How can a small protein grip a surface that mixes glycine-rich loops with helices bearing polar, charged and hydrophobic side chains? That is the problem this site on an extra-cytoplasmic solute receptor from Burkholderiales poses to a 63-residue minibinder.

Target sequence: MRLSAFGMLSLAILASLPVLQAKAQERERAPLRLVVPYAAGGTTDYVARLLQKPLGEFLKQTVIVENRPGAAGTIGTDNVAKAPADGNTLLFGNQGPNALAPTLRKTPYDALNDLRPLTTIAFMPLVLMTSAEKGPRSLELLLQQARKPGANVNYGSSGIGSLAHLTAVEFSRRGKLEMTHIPYQGGSQVATGLLQGDIQCSFATSLESASMVRSGRMRVLGVAAAHRVPSMPHIPAIAEVLPGFESVLWFAAFAPKGTRDEDAIRLRDALVKAVESADFRRYLAENHAEARASTPEQLTQLIQRDMQHWADVARTARVAM

Starting binder: MVEEAKKEVKERIEELGLTPFDIIPIGDMLVAWAVDKNDNVKTFLFYMDTGDLEQMKPFEPDE

Modelled complex:
């Protein structure tokens, strides 16, 4: 009597089943890396962290926000562009690394071809901010002052070639203003410059300005949107005095280029559900922003439009990175 | 718990000789805004899970 090789093979197959199930469970529990290409505590990080909980709920997966700042968002963006295409890494991107930087300078990634666009997340118009004590009392008074020959009007930004910088360049061009750019390293330094009177205005997100406005230290002169925002009905849209002026920061999700279709569909479906959730919409509306998902194609078109528009603005004003 | 964390952050920032003027929750952190006597604005991150408070550094210009 001999035990056949058939019986030993059958026993080996049965012994391997729990290991395969355990490996599948471990893979399904792997955290999703939501890479934010800016520092913790900033506007992009804030929106990403608002999204984190509902996204994790719809994915049934732990979502970890990872901040990878530097080089105007290009360091964190490059990290995702080169990450494994395994469905566990997303970029939480915006115009900076996804449209402006690739247009203004050489980047280590191709913004259109090294990332897989999934959806927009939110839209937040920029605001023109000034010192409540030392700054102009209104948008019209700022325009009157800055139109005078030899005007000594300075504006700040958190960096050369940033959306805020290019918005101010376009504002100056359209308004026929004479203003000088003073670049700063971050939002608190811009705020310091405003409070001390070194600069007279700056474009910022409503989130970056909110603490200053609530404390009575800053005033919003105008909103860079086509129409007034409902949550600030007394603040003019800059388009009311400069027709067609608009600068809206968008946030969007991307995967690495090689991400499989089934993973991209899973991720996008959860992202869209999270964007459409009542709490996420409410938090964004309270911060003068709109939660709005898109198709991947609409996101690509938005990127290409912004690449062309802001390249034209930078070229006309001779802005170089 | 958030209100207790805000009170702690306010007290620790005041011990640094700064005037806090806003403290905002973001995820499991607080972002605090403060000013010194010369109107220098400073920002802080507070990690509610560890109790660590750190001053936010300016972004380094293009690395």
């Amino acid at each position: 009597m001999r035990l056949s090789a058939f019986g030993m093979l059958s026993l080996a197959i049965l012994a391997s089943l729990p290991v395969l199930q355990a490996k599948a469970q471990e893979r399904e529990r792997a955290p999703l890396r939501l890479v934010v290409p800016y520092a913790a505590g900033g506007t992009t990080d804030y929106v990403a962290r608002l999204l984190q909980k509902p996204l994790g709920e719809f994915l049934k997966q732990t979502v970890i926000v990872e901040n990878r700042p530097g080089a105007a968002g290009t360091i964190g963006t490059d990290n995702v562009a080169k990450a494994p295409a395994d469905g566990n890494t997303l970029l939480f991107g915006n115009q900076g690394p996804n449209a402006l930087a690739p247009t203004l300078r050489k980047t280590p990634y191709d913004a259109l071809n090294d990332l897989r666009p999934l959806t927009t997340i939110a839209f937040m118009p920029l605001v023109l901010m000034t010192s409540a004590e030392k700054g102009p009392r209104s948008l019209e008074l700022l325009l009157q002052q800055a139109r005078k020959p030899g005007a000594n009007v300075n504006y700040g930004s958190s960096g050369i070639g940033s959306l805020a910088h290019l918005t101010a360049v376009e504002f100056s061009r359209r308004g026929k203003l004479e203003m000088t750019h003073i670049p700063y390293q971050g939002g608190s330094q811009v705020a310091t410059g405003l409070l001390q009177g070194d600069i007279q205005c700056s474009f910022a997100t409503s989130l970056e300005s909110a603490s200053m406005v609530r404390s009575g230290r800053m005033r919003v002169l105008g909103v860079a949107a086509a129409h007034r925002v409902p949550s600030m009905p007394h603040i003019p849209a800059i388009a009311e005095v400069l027709p067609g002026f608009e600068s809206v920061l968008w946030f969007a999700a991307f995967a690495p280029k090689g991400t499989r279709d089934e993973d991209a569909i899973r991720l996008r479906d959860a992202l869209v559900k999270a964007v459409e959730s009542a709490d996420f919409r409410r938090y964004l509306a309270e911060n003068h922003a709109e939660a709005r998902a898109s198709t991947p194609e609409q996101l690509t078109q938005l990127i290409q439009r912004d690449m062309q528009h802001w390249a034209d603005v930078a070229r006309t004003a001779r802005v170089a990175m | 718990m958030v209100e207790e964390a805000k009170k702690e952050v306010k007290e620790r920032i005041e011990e640094l000789g700064l005037t806090p003027f806003d403290i905002i929750p973001i995820g499991d952190m607080l972002v605090a805004w403060a000013v010194d006597k010369n109107d220098n604005v400073k920002t802080f991150l507070f990690y509610m899970d560890t109790g660590d408070l750190e001053q936010m550094k300016p972004f380094e210009p293009d690395e």

Every structure and effect described here comes from a computer model's assessment of the interface, not from measurement. Swaps are always in the binder, and each mutant is made from and compared with the current lead, initially the starting binder.

## Mutant 1

Ile24 grazes target Ser211 and Arg214, while Val41 rests against target Ser188 and Ala191, its backbone hydrogen-bonded to Thr192. What do I24Y and V41Q do together?

Prediction: The mutant ranks far lower, and the model cannot place it reliably. Either larger side chain might crowd the interface, but their effects cannot be separated.

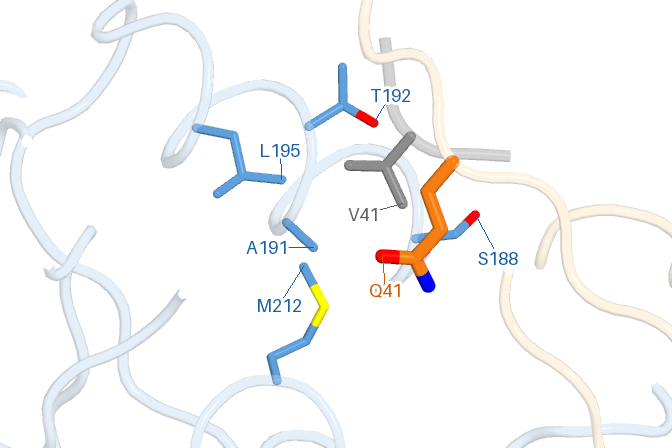
V41Q near target Ser188, Ala191 and Thr192, with the old side chain gray, the new one orange and target residues blue. Throughout, dashed lines are the polar contacts of just the one model drawn; a bond that most other predictions lack is treated as absent in the text.

## Mutant 2

Asp22 forms a hydrogen bond with target Ser211 and a salt bridge with Arg214, and Leu45 lies against target Ala40. How does D22I with L45K fare?

Prediction: It is predicted to bind far worse, with no dependable arrangement on the target. Isoleucine cannot make aspartate's polar bonds, and lysine brings charge to a nonpolar contact, so either could be responsible.

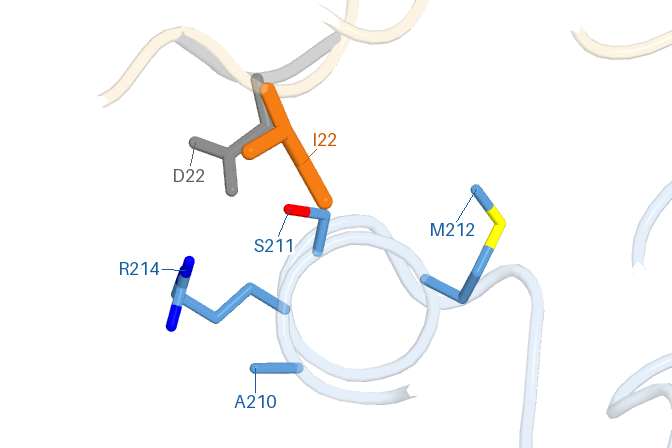
D22I beside target Ser211 and Arg214.

## Mutant 3

Glu60, in the binder's C-terminal loop, has no lasting contact with the target. Does shortening it through E60D matter?

Prediction: Predicted binding is improved, and this becomes the current lead. Asp60 meets target Tyr38 and Gly70 and hydrogen-bonds to the Gly70 backbone. The shorter side chain probably holds the same charge where a backbone NH can reach it.

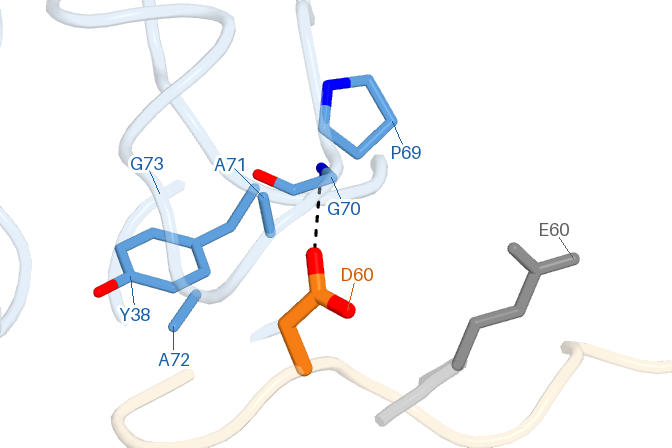
E60D with target Tyr38 and Gly70.

## Mutant 4

Pro25, in the binder's first strand, skims target Tyr46, and Asp39, in the third, leans on target Leu195. What follows from P25F with D39S?

Prediction: The pair ranks lower. Phe25 finds no steady partner, while Ser39 still meets Leu195. Binder Thr43 gains a hydrogen bond to target Ser188, but binder Ile26 loses target Asp45. Removing proline may alter the strand's shape, though the lost charge could also matter.

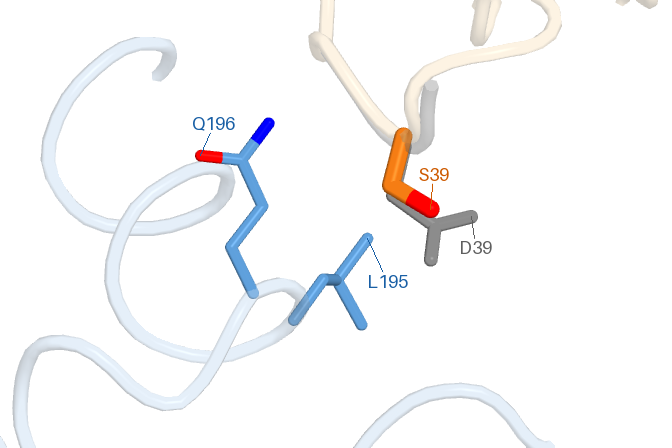
D39S near target Leu195 and Gln196.

## Mutant 5

The binder's loop residue Pro58 sits against target Gln185. What is the effect of P58I?

Prediction: Predicted binding is reduced. Ile58 still touches Gln185, so the contacts do not explain the drop. Proline's ring may help by restricting the loop's motion.

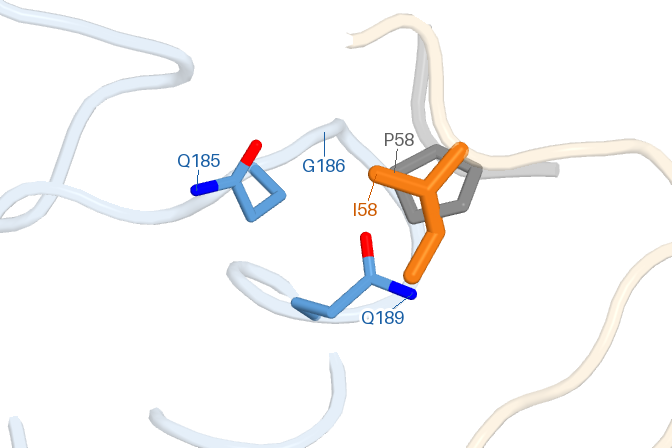
P58I beside target Gln185, Gly186 and Gln189.

## Mutant 6

Phe21 covers target Ser211, Met212, Ser215 and Arg217. Trp33 touches the first two and hydrogen-bonds to Ser211. What happens with F21N and W33H?

Prediction: The mutant is predicted to bind far worse, and its placement is uncertain. Two smaller, more polar side chains probably cover the patch around Met212 poorly, although neither swap is tested alone.

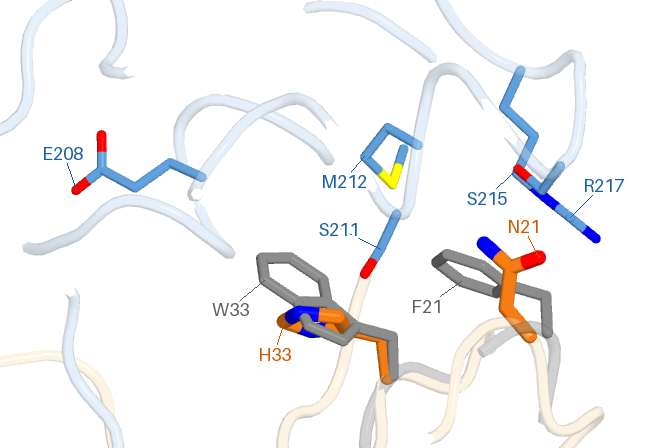
W33H and F21N with target Ser211, Met212, Ser215 and Arg217.

## Mutant 7

Asp22 bonds to target Ser211 and Arg214 from the binder's first strand. What does D22L do by itself?

Prediction: Predicted binding is greatly reduced, and no trustworthy complex emerges. Leucine is similar in shape but offers neither the salt bridge nor the hydrogen bond. Losing these is the likely cause, and could also account for the mutant containing D22I.

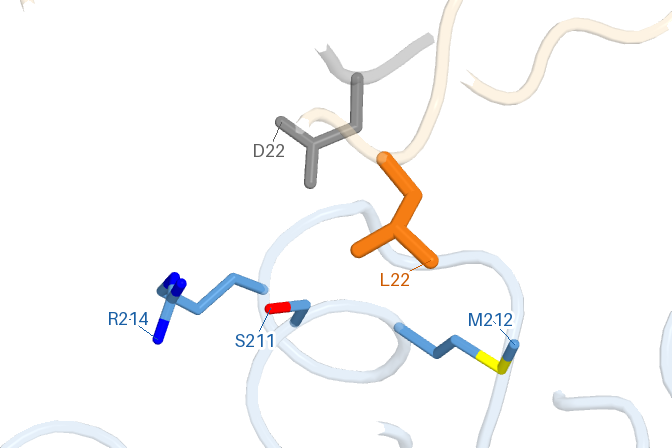
D22L near target Ser211, Met212 and Arg214.

## Mutant 8

Phe21 spans target Ser211, Met212, Ser215 and Arg217, and Met56 rests on target Gly41. How do F21L and M56L compare?

Prediction: Together they rank far lower. Leu21 keeps only Ser215 and Arg217, and Leu56 just brushes target Ala40 and Gly41. Gains elsewhere, including a salt bridge from binder Asp39 to Arg217, do not compensate. Position 21 may need the breadth of an aromatic ring, though M56L could contribute.

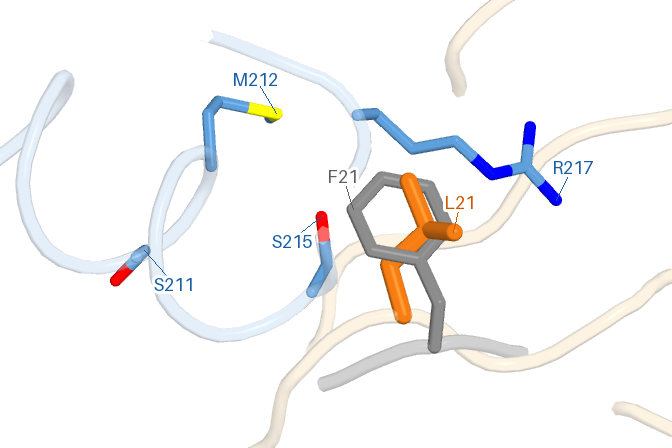
F21L among target Ser211, Met212, Ser215 and Arg217.

## Mutant 9

Met56 reaches target Gly41 from a binder loop. What comes of M56T alone?

Prediction: Predicted binding is essentially unchanged, and the current lead stays. Thr56 makes no steady contact, and binder Glu63 loses its packing against target Tyr38. Methionine seems dispensable, making F21L the likelier cause of the previous drop.

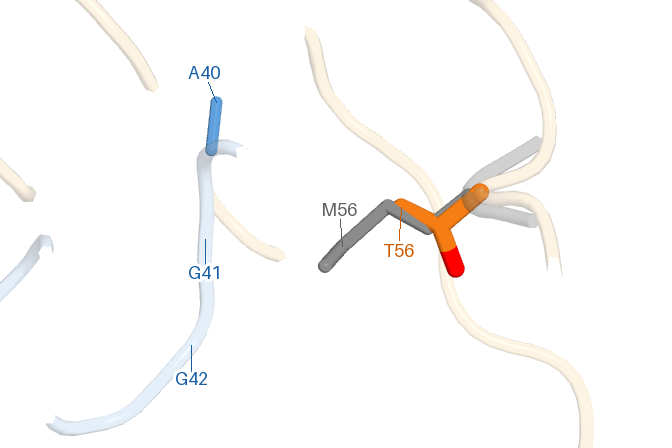
M56T beside target Ala40, Gly41 and Gly42.

## Mutant 10

In the current lead, Phe59 only grazes target Gln185, Gly186 and Gly187, while Pro61 contacts target Ala72 and Ser162. What do F59G and P61D bring?

Prediction: The mutant is predicted to bind better, and both swaps are kept. Gly59 forms a backbone-to-backbone hydrogen bond with Gln185, while Asp61 makes only light contacts. Binder Asp62 replaces Asp60 against target Tyr38 and hydrogen-bonds to the backbone of target Thr43 and Thr44. A more flexible loop may fit more closely, but the credit belongs to the pair.

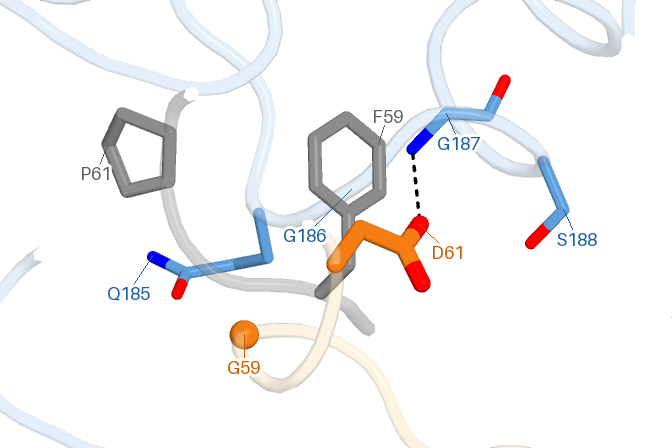
P61D and F59G with target Gln185, Gly186, Gly187 and Ser188.

## Mutant 11

Asp60 now hydrogen-bonds to target Ala39, backbone to backbone. Does D60A make a difference?

Prediction: It ranks about the same and is not kept. Ala60 lightly touches target Ala39 and Pro69. Binder Asp61 picks up bonds to the backbone of target Ala39 and Gly70, while binder Met56 and Asp62 lose contacts. In this version of the loop, a neighboring aspartate can apparently stand in.

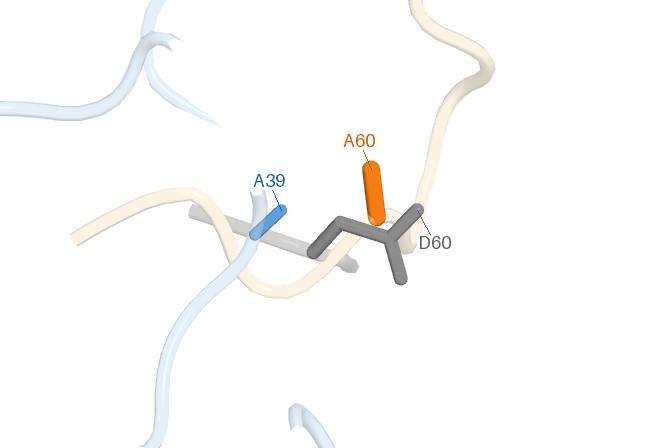
D60A next to target Ala39.

## Mutant 12

Asn38 hydrogen-bonds through its backbone to target Gln196. Asn40 also bonds to Gln196 and touches target Thr192. How does N38H with N40S fare?

Prediction: Predicted binding is about level, so the current lead stands. His38 keeps the backbone bond, which needs no particular side chain. Ser40 has only faint contacts and binder Pro58 loses target Gln189, perhaps offset by a new hydrogen bond from binder Thr43 to target Ser188.

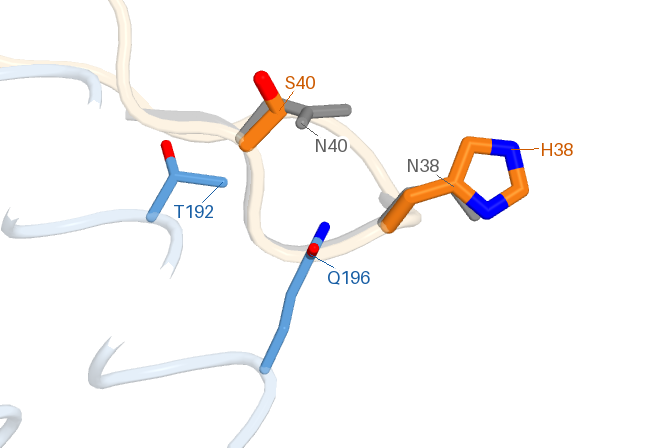
N40S and N38H near target Thr192 and Gln196.

## Mutant 13

Val41 sits against target Ser188 and Ala191. Its backbone bonds to target Thr192, as that of Asn38 does to target Gln196. What if N38H accompanies V41L?

Prediction: This mutant ranks far lower. Both positions keep their contacts, binder Asp39 loses target Leu195, and binder Thr43 bonds to Ser188, which hardly explains so large a fall. Since N38H is tolerated alongside N40S, suspicion falls on leucine, which may fit this strand position less well than compact, beta-branched valine.

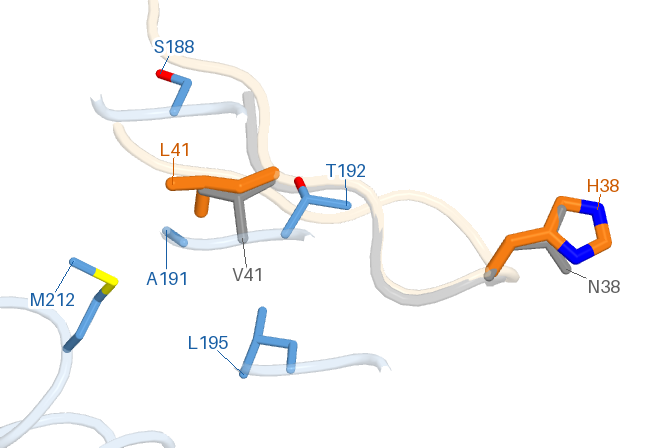
V41L and N38H with target Ser188, Ala191, Thr192 and Leu195.

## Mutant 14

The binder's terminal Glu63 brushes several target residues, including Tyr38, Leu163 and Thr205. What does E63F do?

Prediction: The ranking hardly moves, and the swap is left behind. Phe63 settles against target Thr205 and Leu249, but binder Asp62 loses its hold on target Tyr38, Thr43 and Thr44. The new packing and the lost bonds may cancel.

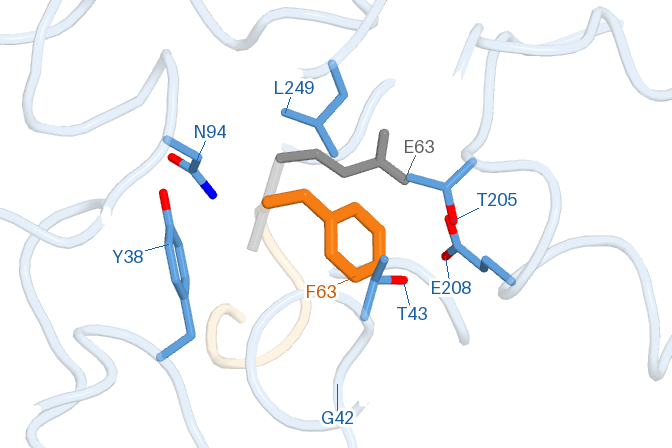
E63F among target Tyr38, Thr205 and Leu249.

## Mutant 15

Val31, in the binder's second strand, lies against target Gly41. How does introducing a charge with V31K turn out?

Prediction: It ranks higher and becomes the current lead. Lys31 keeps the contact and adds a hydrogen bond to the Gly41 backbone, probably because its long chain delivers an amino group to the carbonyl. Binder Ile26 and Leu45 also reach Gly41, although Ile26 and binder Asp62 shed other contacts.

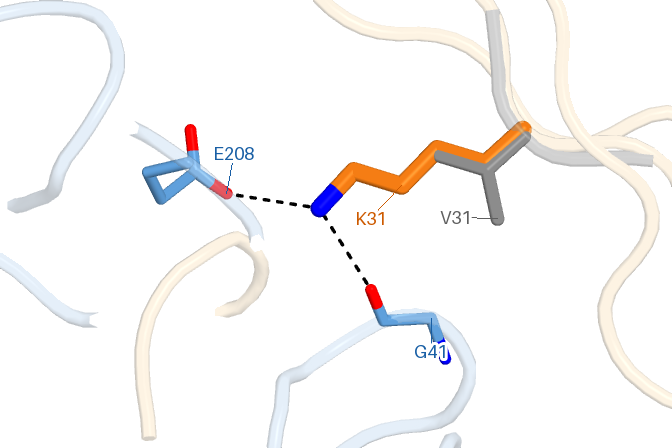
V31K with target Gly41 and Glu208.

## Mutant 16

Asp61 now hydrogen-bonds to target Gly187 and Ser188. Glu63 bonds to target Tyr38 and, through its backbone, to target Thr43 and Thr44. What results from D61S with E63F?

Prediction: Predicted binding is much the same, and neither swap is kept. Ser61 merely skims target Gly42 and Thr43, while Phe63 retains the backbone bonds and rests on target Tyr38 and Leu163. Binder Asp62 now bonds to the Gly187 backbone, again suggesting that neighboring acids cover for one another.

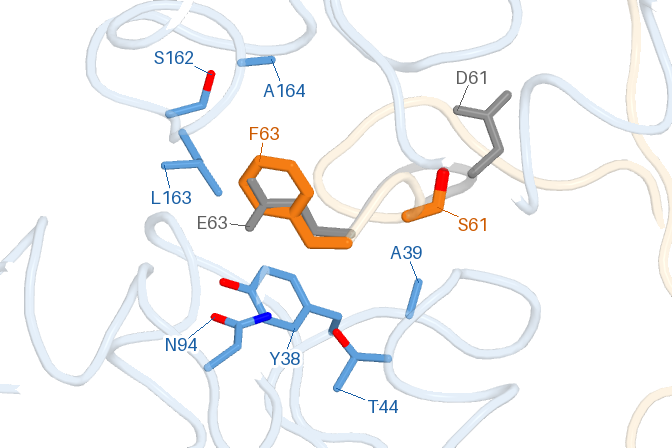
E63F and D61S near target Tyr38, Thr44 and Leu163.

## What this target wants

The best design carries V31K, F59G, E60D and P61D, and is predicted to bind far better than the start, with a confidently modelled interface.

Final binder: MVEEAKKEVKERIEELGLTPFDIIPIGDMLKAWAVDKNDNVKTFLFYMDTGDLEQMKPGDDDE

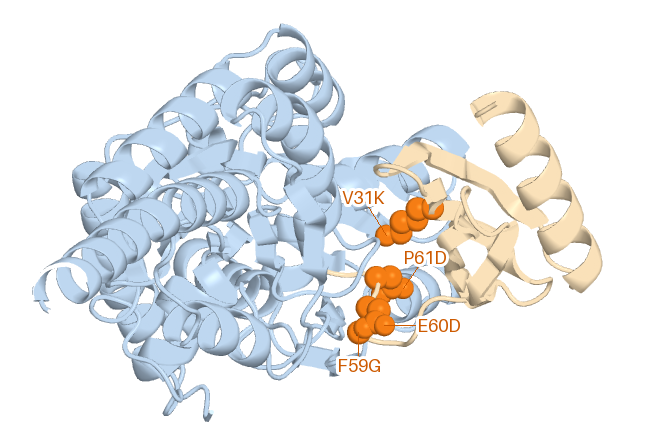
The final complex, with the target pale blue, the binder pale orange and side chains that differ from the start as orange spheres.

On the binder's strands, the predictions favor specific side chains. The clearest cases are Asp22, an acid facing target Ser211 and Arg214, and Lys31, a long hydrogen-bond donor reaching the backbone of target Gly41. Paired swaps suggest, less directly, keeping aromatic Phe21 and Trp33 around target Ser211 and Met212, and compact Val41 against target Ser188 and Ala191.

In the binder's C-terminal loop, the predictions favor Pro58 followed by Gly59 and an acidic stretch that can hydrogen-bond to the target's backbone and hydroxyl groups. Several swaps at positions 56, 60, 61 and 63 are tolerated, and an aromatic ring at 63 brings no net gain.

The predictions argue against a hydrophobic residue at binder position 22 and against isoleucine at 58. With less certainty, they also discourage shrinking the aromatics at 21 and 33 or enlarging the side chain at 41.